User: The target is a TonB-dependent receptor from Rhodanobacteraceae.

Target sequence: MAEVAGMTSNGFNYTAEYLGAVHDSVYWSATFRLNGIYRGMRHGRVFEVSELSSTELQVAIQDDIEDTWVNEH

Starting minibinder: MSRFDRITERMFERFVAEIGEERFDAFQARILRIRFEVHVEAAEETRGMGPAEDIDRAVALFERRVEELFEEFFAAAQ

All structures and effects here come from comparing computed models of the interface, not from measurement.

Does p.Phe36Tyr in the binder improve binding to the target?

Expert: No, it makes predicted binding worse. Phe36, in binder helix 2, nestles among target Met1, Glu17, Tyr18, Leu19 and Trp28. With tyrosine, the binder cannot be placed reliably, so this site may have no room for an added hydroxyl.

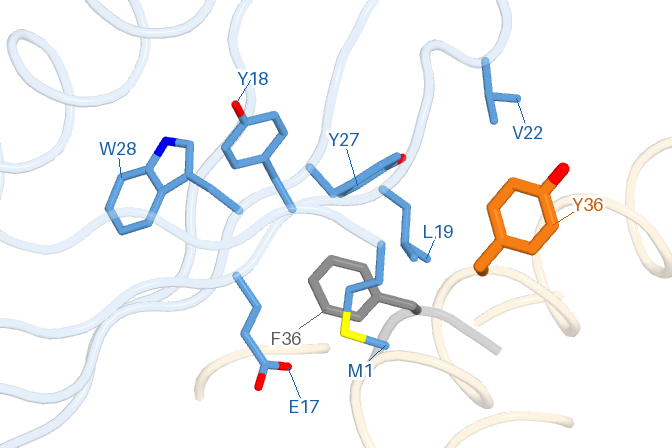
Binder p.Phe36Tyr, with the old side chain gray, the new one orange, and target residues including Glu17, Leu19 and Trp28 blue. These views use one predicted model apiece and draw its polar contacts as dashes; the text follows the consensus of the predictions, so the two can differ.

User: Good or bad for binding: p.Val40Phe?

Expert: Neither, as modelled. Val40 in helix 2 only grazes target Leu19, while phenylalanine rests against both Leu19 and Val22. The extra nonpolar contact brings no clear gain, so the starting design remains the baseline.

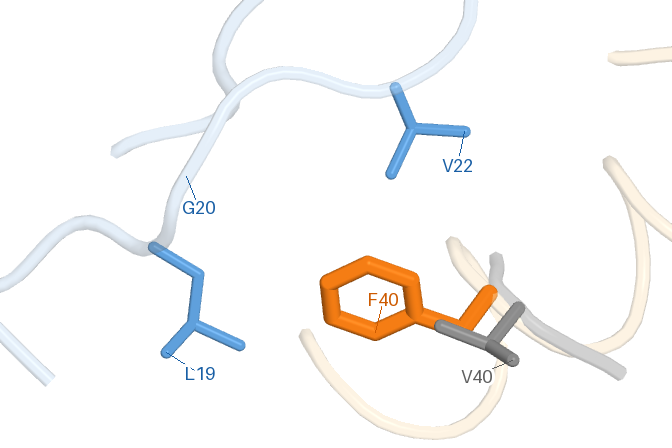
Binder p.Val40Phe with target Leu19, Gly20 and Val22.

User: Does p.Phe62Tyr confer improved recognition of the target?

Expert: No, predicted recognition worsens. Phe62 in helix 3 hardly reaches target His43, and the variant has no dependable bound arrangement. So marginal a contact does not explain the loss.

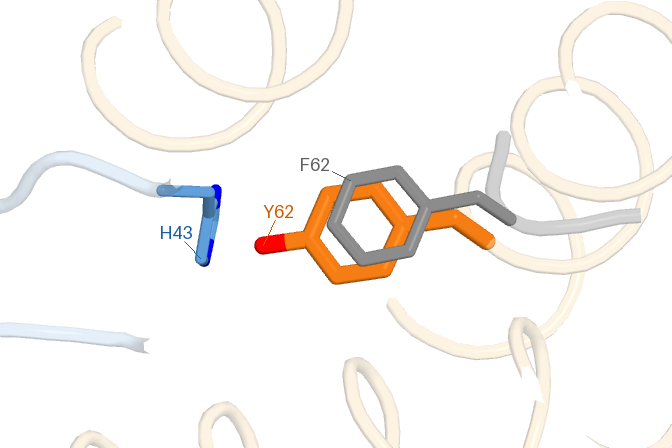
Binder p.Phe62Tyr with target His43.

User: Does p.Arg33Lys improve binding?

Expert: No, binding is predicted to weaken. Binder Arg33 in helix 2 brushes target Met1 and Glu17, and with lysine the docking becomes uncertain. The positive charge is preserved, so arginine's reach or its broad guanidinium group may matter.

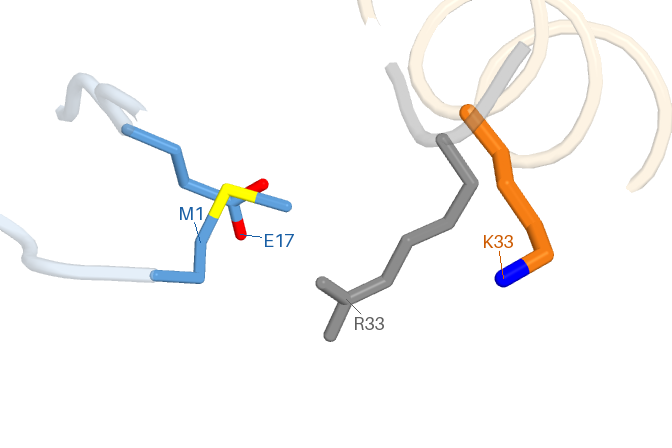
Binder p.Arg33Lys with target Met1 and Glu17.

User: Good or bad for binding: p.Phe36Trp?

Expert: Bad, by prediction. Phenylalanine's fit around target Leu19 and Trp28 gives way to an unreliable complex. Tryptophan is also aromatic, but its fused rings are perhaps too bulky here.

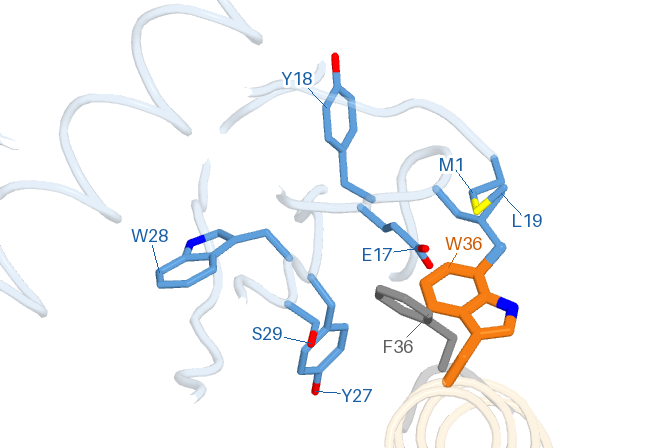
Binder p.Phe36Trp with target residues including Glu17, Leu19, Tyr27 and Trp28.

User: Does p.Phe36Met confer improved recognition?

Expert: No, modelled recognition worsens, and no convincing binding mode emerges. Methionine is hydrophobic but flexible, which suggests that the patch around target Leu19 needs the flat phenyl shape as well as a nonpolar surface.

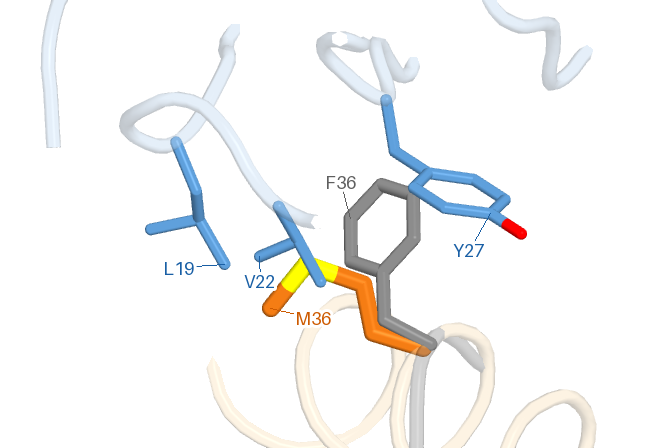
Binder p.Phe36Met, with the old binder overlaid on the new pose, beside target Leu19, Val22 and Tyr27.

User: Does p.Thr8Tyr improve binding to the target?

Expert: No, it makes computed binding worse. Thr8 in helix 1 lies against target Met41 and hydrogen-bonds to His43. Tyrosine leaves the binder's position unresolved, possibly because its ring cannot fit where the short threonine does. The baseline is still the starting design.

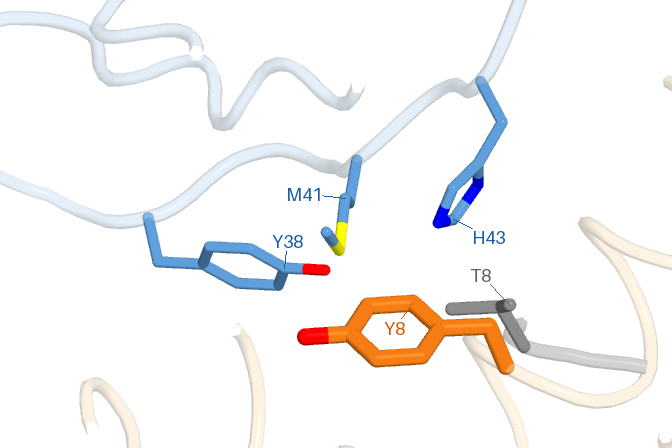
Binder p.Thr8Tyr with target Tyr38, Met41 and His43.

User: Good or bad for binding: p.Phe24Trp?

Expert: Good, with a large predicted gain, and this variant becomes the baseline. Both the old and new rings in helix 2 lean on target Tyr38. Elsewhere, binder Asp25 gains a salt bridge to target Arg33 and binder Gln28 a hydrogen bond to target Thr31, while binder Phe12 leaves target Met41. The larger ring may settle the helix in a way that lets those polar pairs form.

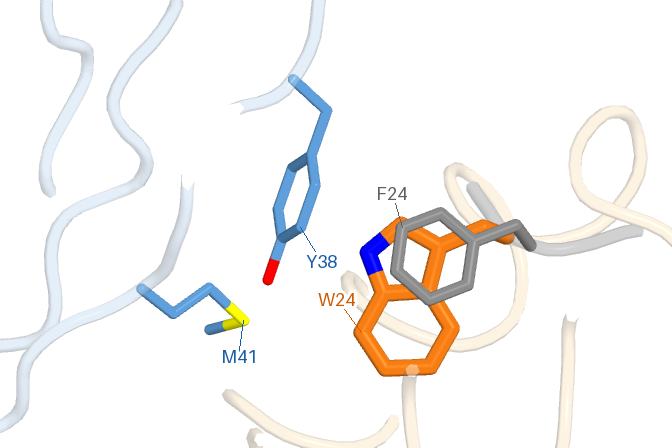
Binder p.Phe24Trp with target Tyr38 and Met41.

User: Does p.Asp54Glu confer improved recognition of the target?

Expert: Yes, predicted recognition improves. Asp54 in helix 3 has no consistent partner on the target, whereas glutamate hydrogen-bonds to His23 in a target loop. The extra methylene probably brings the carboxylate within reach. Glu54 joins Trp24 in the baseline.

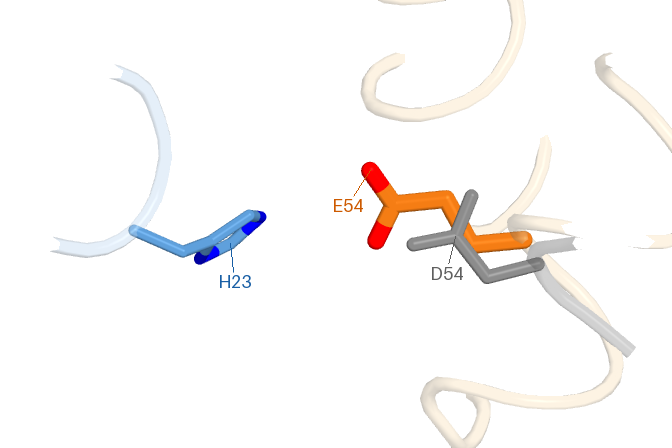
Binder p.Asp54Glu with target His23.

User: Does p.Arg33Tyr improve binding?

Expert: No, it makes modelled binding far worse. In the current baseline, binder Arg33 touches target Met1 and forms a salt bridge with Glu17. Neutral tyrosine keeps the Met1 contact but loses the bridge, a likely cause of the drop. Given the lysine variant, both charge and geometry seem to count.

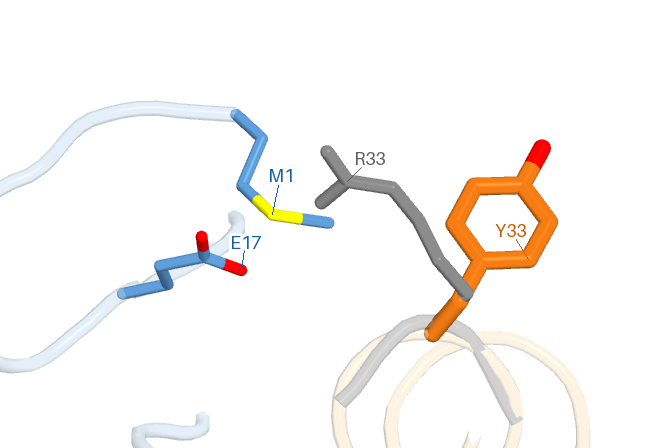
Binder p.Arg33Tyr with target Met1 and Glu17.

User: Good or bad for binding: p.His39Trp?

Expert: Very bad, according to the prediction. His39 in helix 2 sits against target Tyr27. Tryptophan keeps that contact, adds a hydrogen bond to Tyr27 and reaches target Arg45. These contacts do not account for the decline, but they show that touching more of the target is no guarantee of improvement.

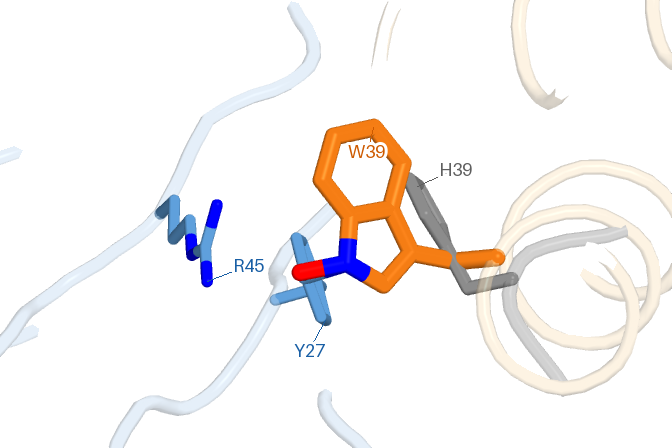
Binder p.His39Trp with target Tyr27 and Arg45.

User: Does p.Phe36Arg confer improved recognition?

Expert: No, recognition is expected to worsen. Arginine forms a salt bridge with target Glu17 and still meets Leu19, but gives up phenylalanine's contacts with Met1, Tyr18, Tyr27 and Trp28. The charge pair apparently cannot make up for a well-fitted ring.

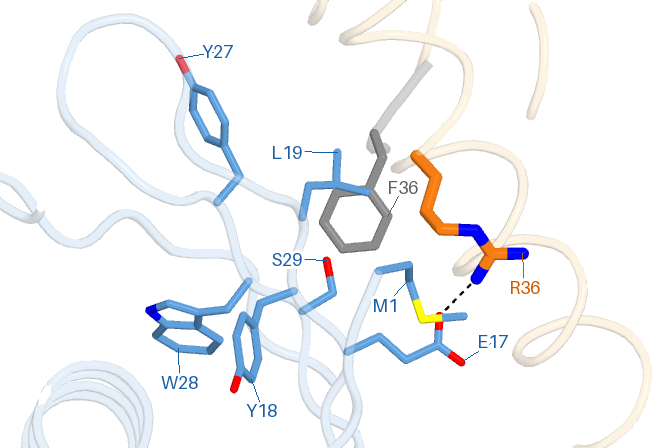
Binder p.Phe36Arg with target residues including Glu17, Leu19, Tyr27 and Trp28.

User: Does p.Ile31Arg improve binding to the target?

Expert: No, predicted binding falls sharply. Ile31 in helix 2 makes a hydrophobic contact with target Met41, and arginine yields no trustworthy placement of the binder. A long, charged side chain is probably hard to accommodate against that nonpolar surface.

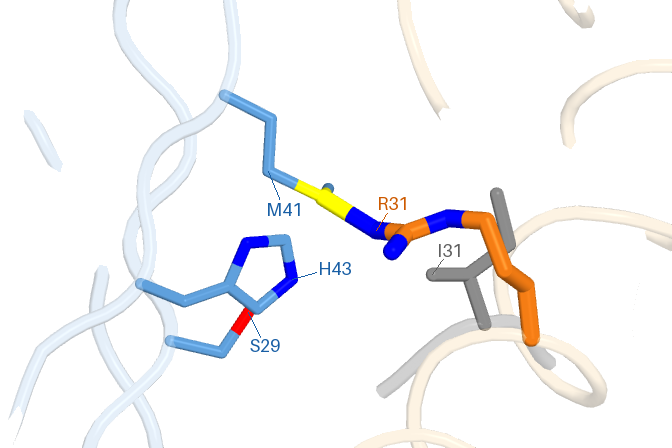
Binder p.Ile31Arg with target Ser29, Met41 and His43.

User: Good or bad for binding: p.Met1Trp?

Expert: Bad, by a wide predicted margin. The binder's Met1, in its N-terminal loop, rests on target Arg42. Tryptophan retains this contact and also lies against target Glu72, hydrogen-bonding to it. The contacts leave the loss unexplained.

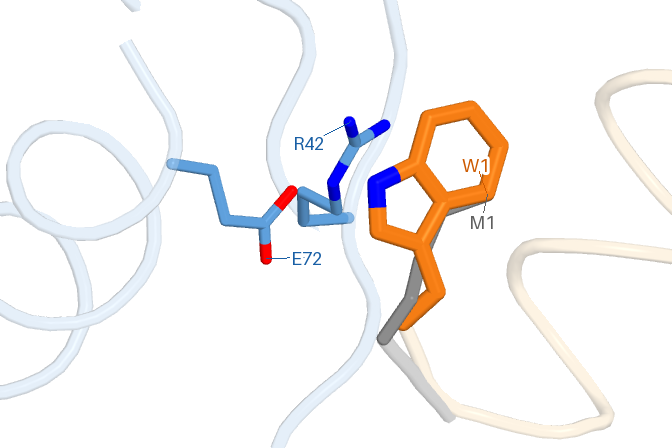
Binder p.Met1Trp with target Arg42 and Glu72.

User: Does p.Arg35Tyr confer improved recognition of the target?

Expert: Yes, computed recognition improves, and Tyr35 enters the baseline. Arg35 in helix 2 contacts target Tyr27 and His43 and hydrogen-bonds to the backbone of Gly44. Tyrosine does all of this and also meets Ser29, although binder Met1 no longer rests on target Arg42, nor binder Arg33 on target Met1. A rigid ring with a polar tip may suit these aromatic neighbours better than a flexible, charged chain.

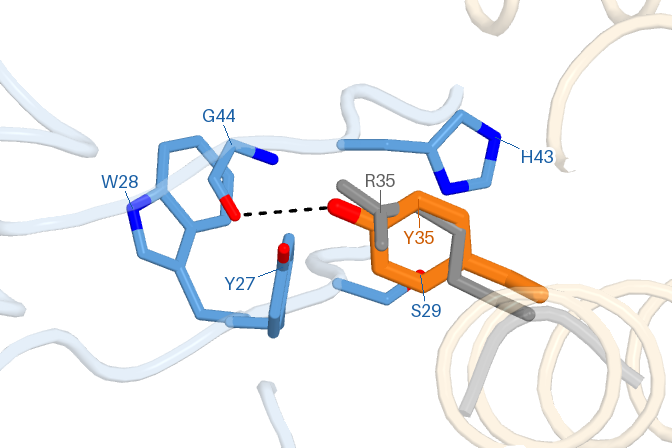
Binder p.Arg35Tyr with target Tyr27, Trp28, Ser29, His43 and Gly44.

User: Does p.Gln28Arg improve binding?

Expert: Yes, in the prediction, and Arg28 is carried forward. Gln28 in helix 2 hydrogen-bonds to target Thr31 and lies against Thr31 and Met41. Arginine preserves these interactions and extends to Tyr38. It also brings a positive charge near target Arg33, but the added packing seems to outweigh any repulsion.

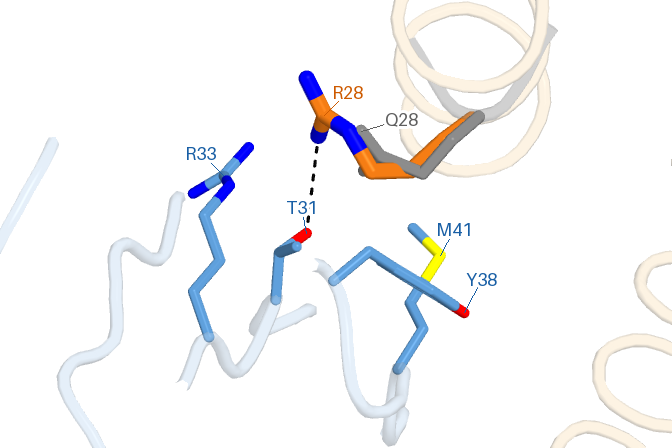
Binder p.Gln28Arg with target Thr31, Arg33, Tyr38 and Met41.

User: Good or bad for binding: p.His39Gln?

Expert: Neither good nor bad, as computed, so the baseline keeps His39. Glutamine holds the same contact with target Tyr27, while binder Leu32 slips off target Met41. Set beside the tryptophan variant, this suggests that moderate size matters more here than an aromatic ring.

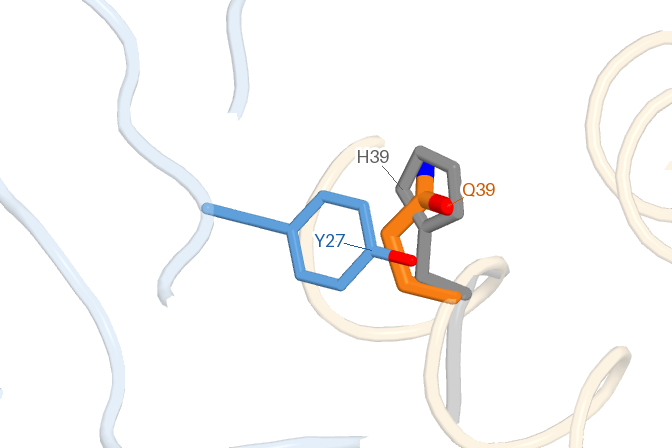
Binder p.His39Gln with target Tyr27.

User: Does p.Phe12His confer improved recognition?

Expert: No; predicted recognition is essentially unaffected, and Phe12 stays. Either ring at this helix 1 position meets target Tyr38, though with histidine binder Leu32 loses touch with target Met41. The site appears to tolerate a smaller, more polar ring.

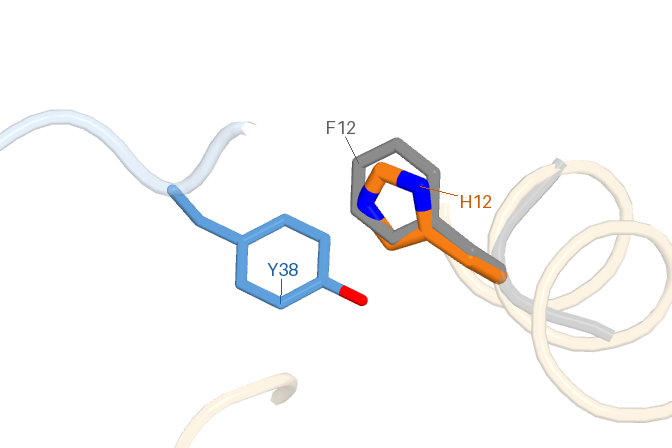
Binder p.Phe12His with target Tyr38.

User: Does p.Thr8His improve binding to the target?

Expert: No, it makes predicted binding much worse. Histidine touches target Met41 and His43 but lacks threonine's hydrogen bond to His43. Binder Met1 regains target Arg42, and new hydrogen bonds link binder Asp5 to target His43 and binder Tyr35 to the target's Trp28 backbone. However, binder Ile31 and Leu32 both part from target Met41, and Leu32 also from Ser29. As with tyrosine, the ring may be too large, here displacing the neighbouring hydrophobic contacts.

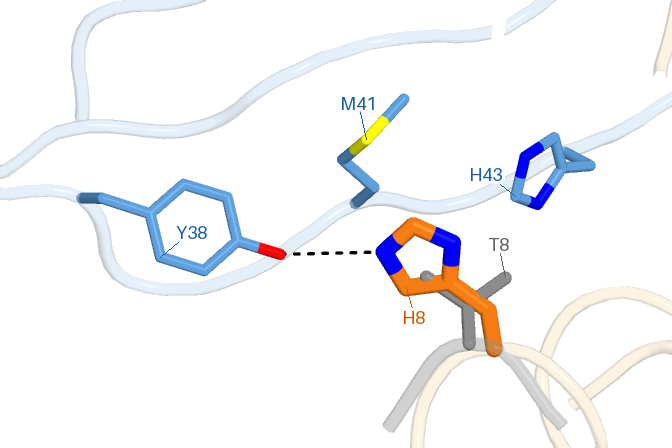
Binder p.Thr8His with target Tyr38, Met41 and His43.

User: Which variant ranks best overall?

Expert: The one carrying p.Phe24Trp + p.Gln28Arg + p.Arg35Tyr + p.Asp54Glu. It is predicted to bind far better than the starting design, and its interface is modelled with confidence.

Its sequence: MSRFDRITERMFERFVAEIGEERWDAFRARILRIYFEVHVEAAEETRGMGPAEEIDRAVALFERRVEELFEEFFAAAQ

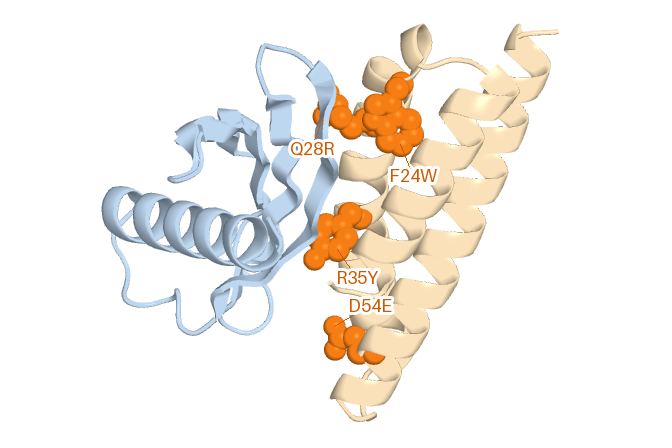
The whole final complex, with the target pale blue, the binder pale orange, and side chains that differ from the start as orange spheres.

User: What does this target want from a binder?

Expert: The predictions favor a binder whose helix 2, supported by helix 1, covers the target's strands with closely fitted side chains. The aromatic anchors are Trp24 on target Tyr38, Tyr35 by target Tyr27 and His43 with a hydrogen bond to the Gly44 backbone, and Phe36 in the patch around target Leu19 and Trp28. Nonpolar Ile31 and Leu32 cover target Met41, alongside the small Thr8, which hydrogen-bonds to target His43.

Polar partners surround this core. Binder Arg28 hydrogen-bonds to target Thr31, while binder Asp25 and Glu9 pair with target Arg33 and Arg42, respectively. The comparisons also favor arginine at binder position 33 and glutamate at 54, although neither shows a steady target contact in the final model. There is some freedom at binder position 12 (Phe or His), 39 (His or Gln) and 40 (Val or Phe).

The predictions argue against replacing Phe36, even with close relatives, and against rings at binder position 8, arginine at 31, tryptophan at 1 or 39, and tyrosine at 62. They reward extra size or reach only at certain sites, and in each of those the new side chain keeps whatever target contacts the old one made.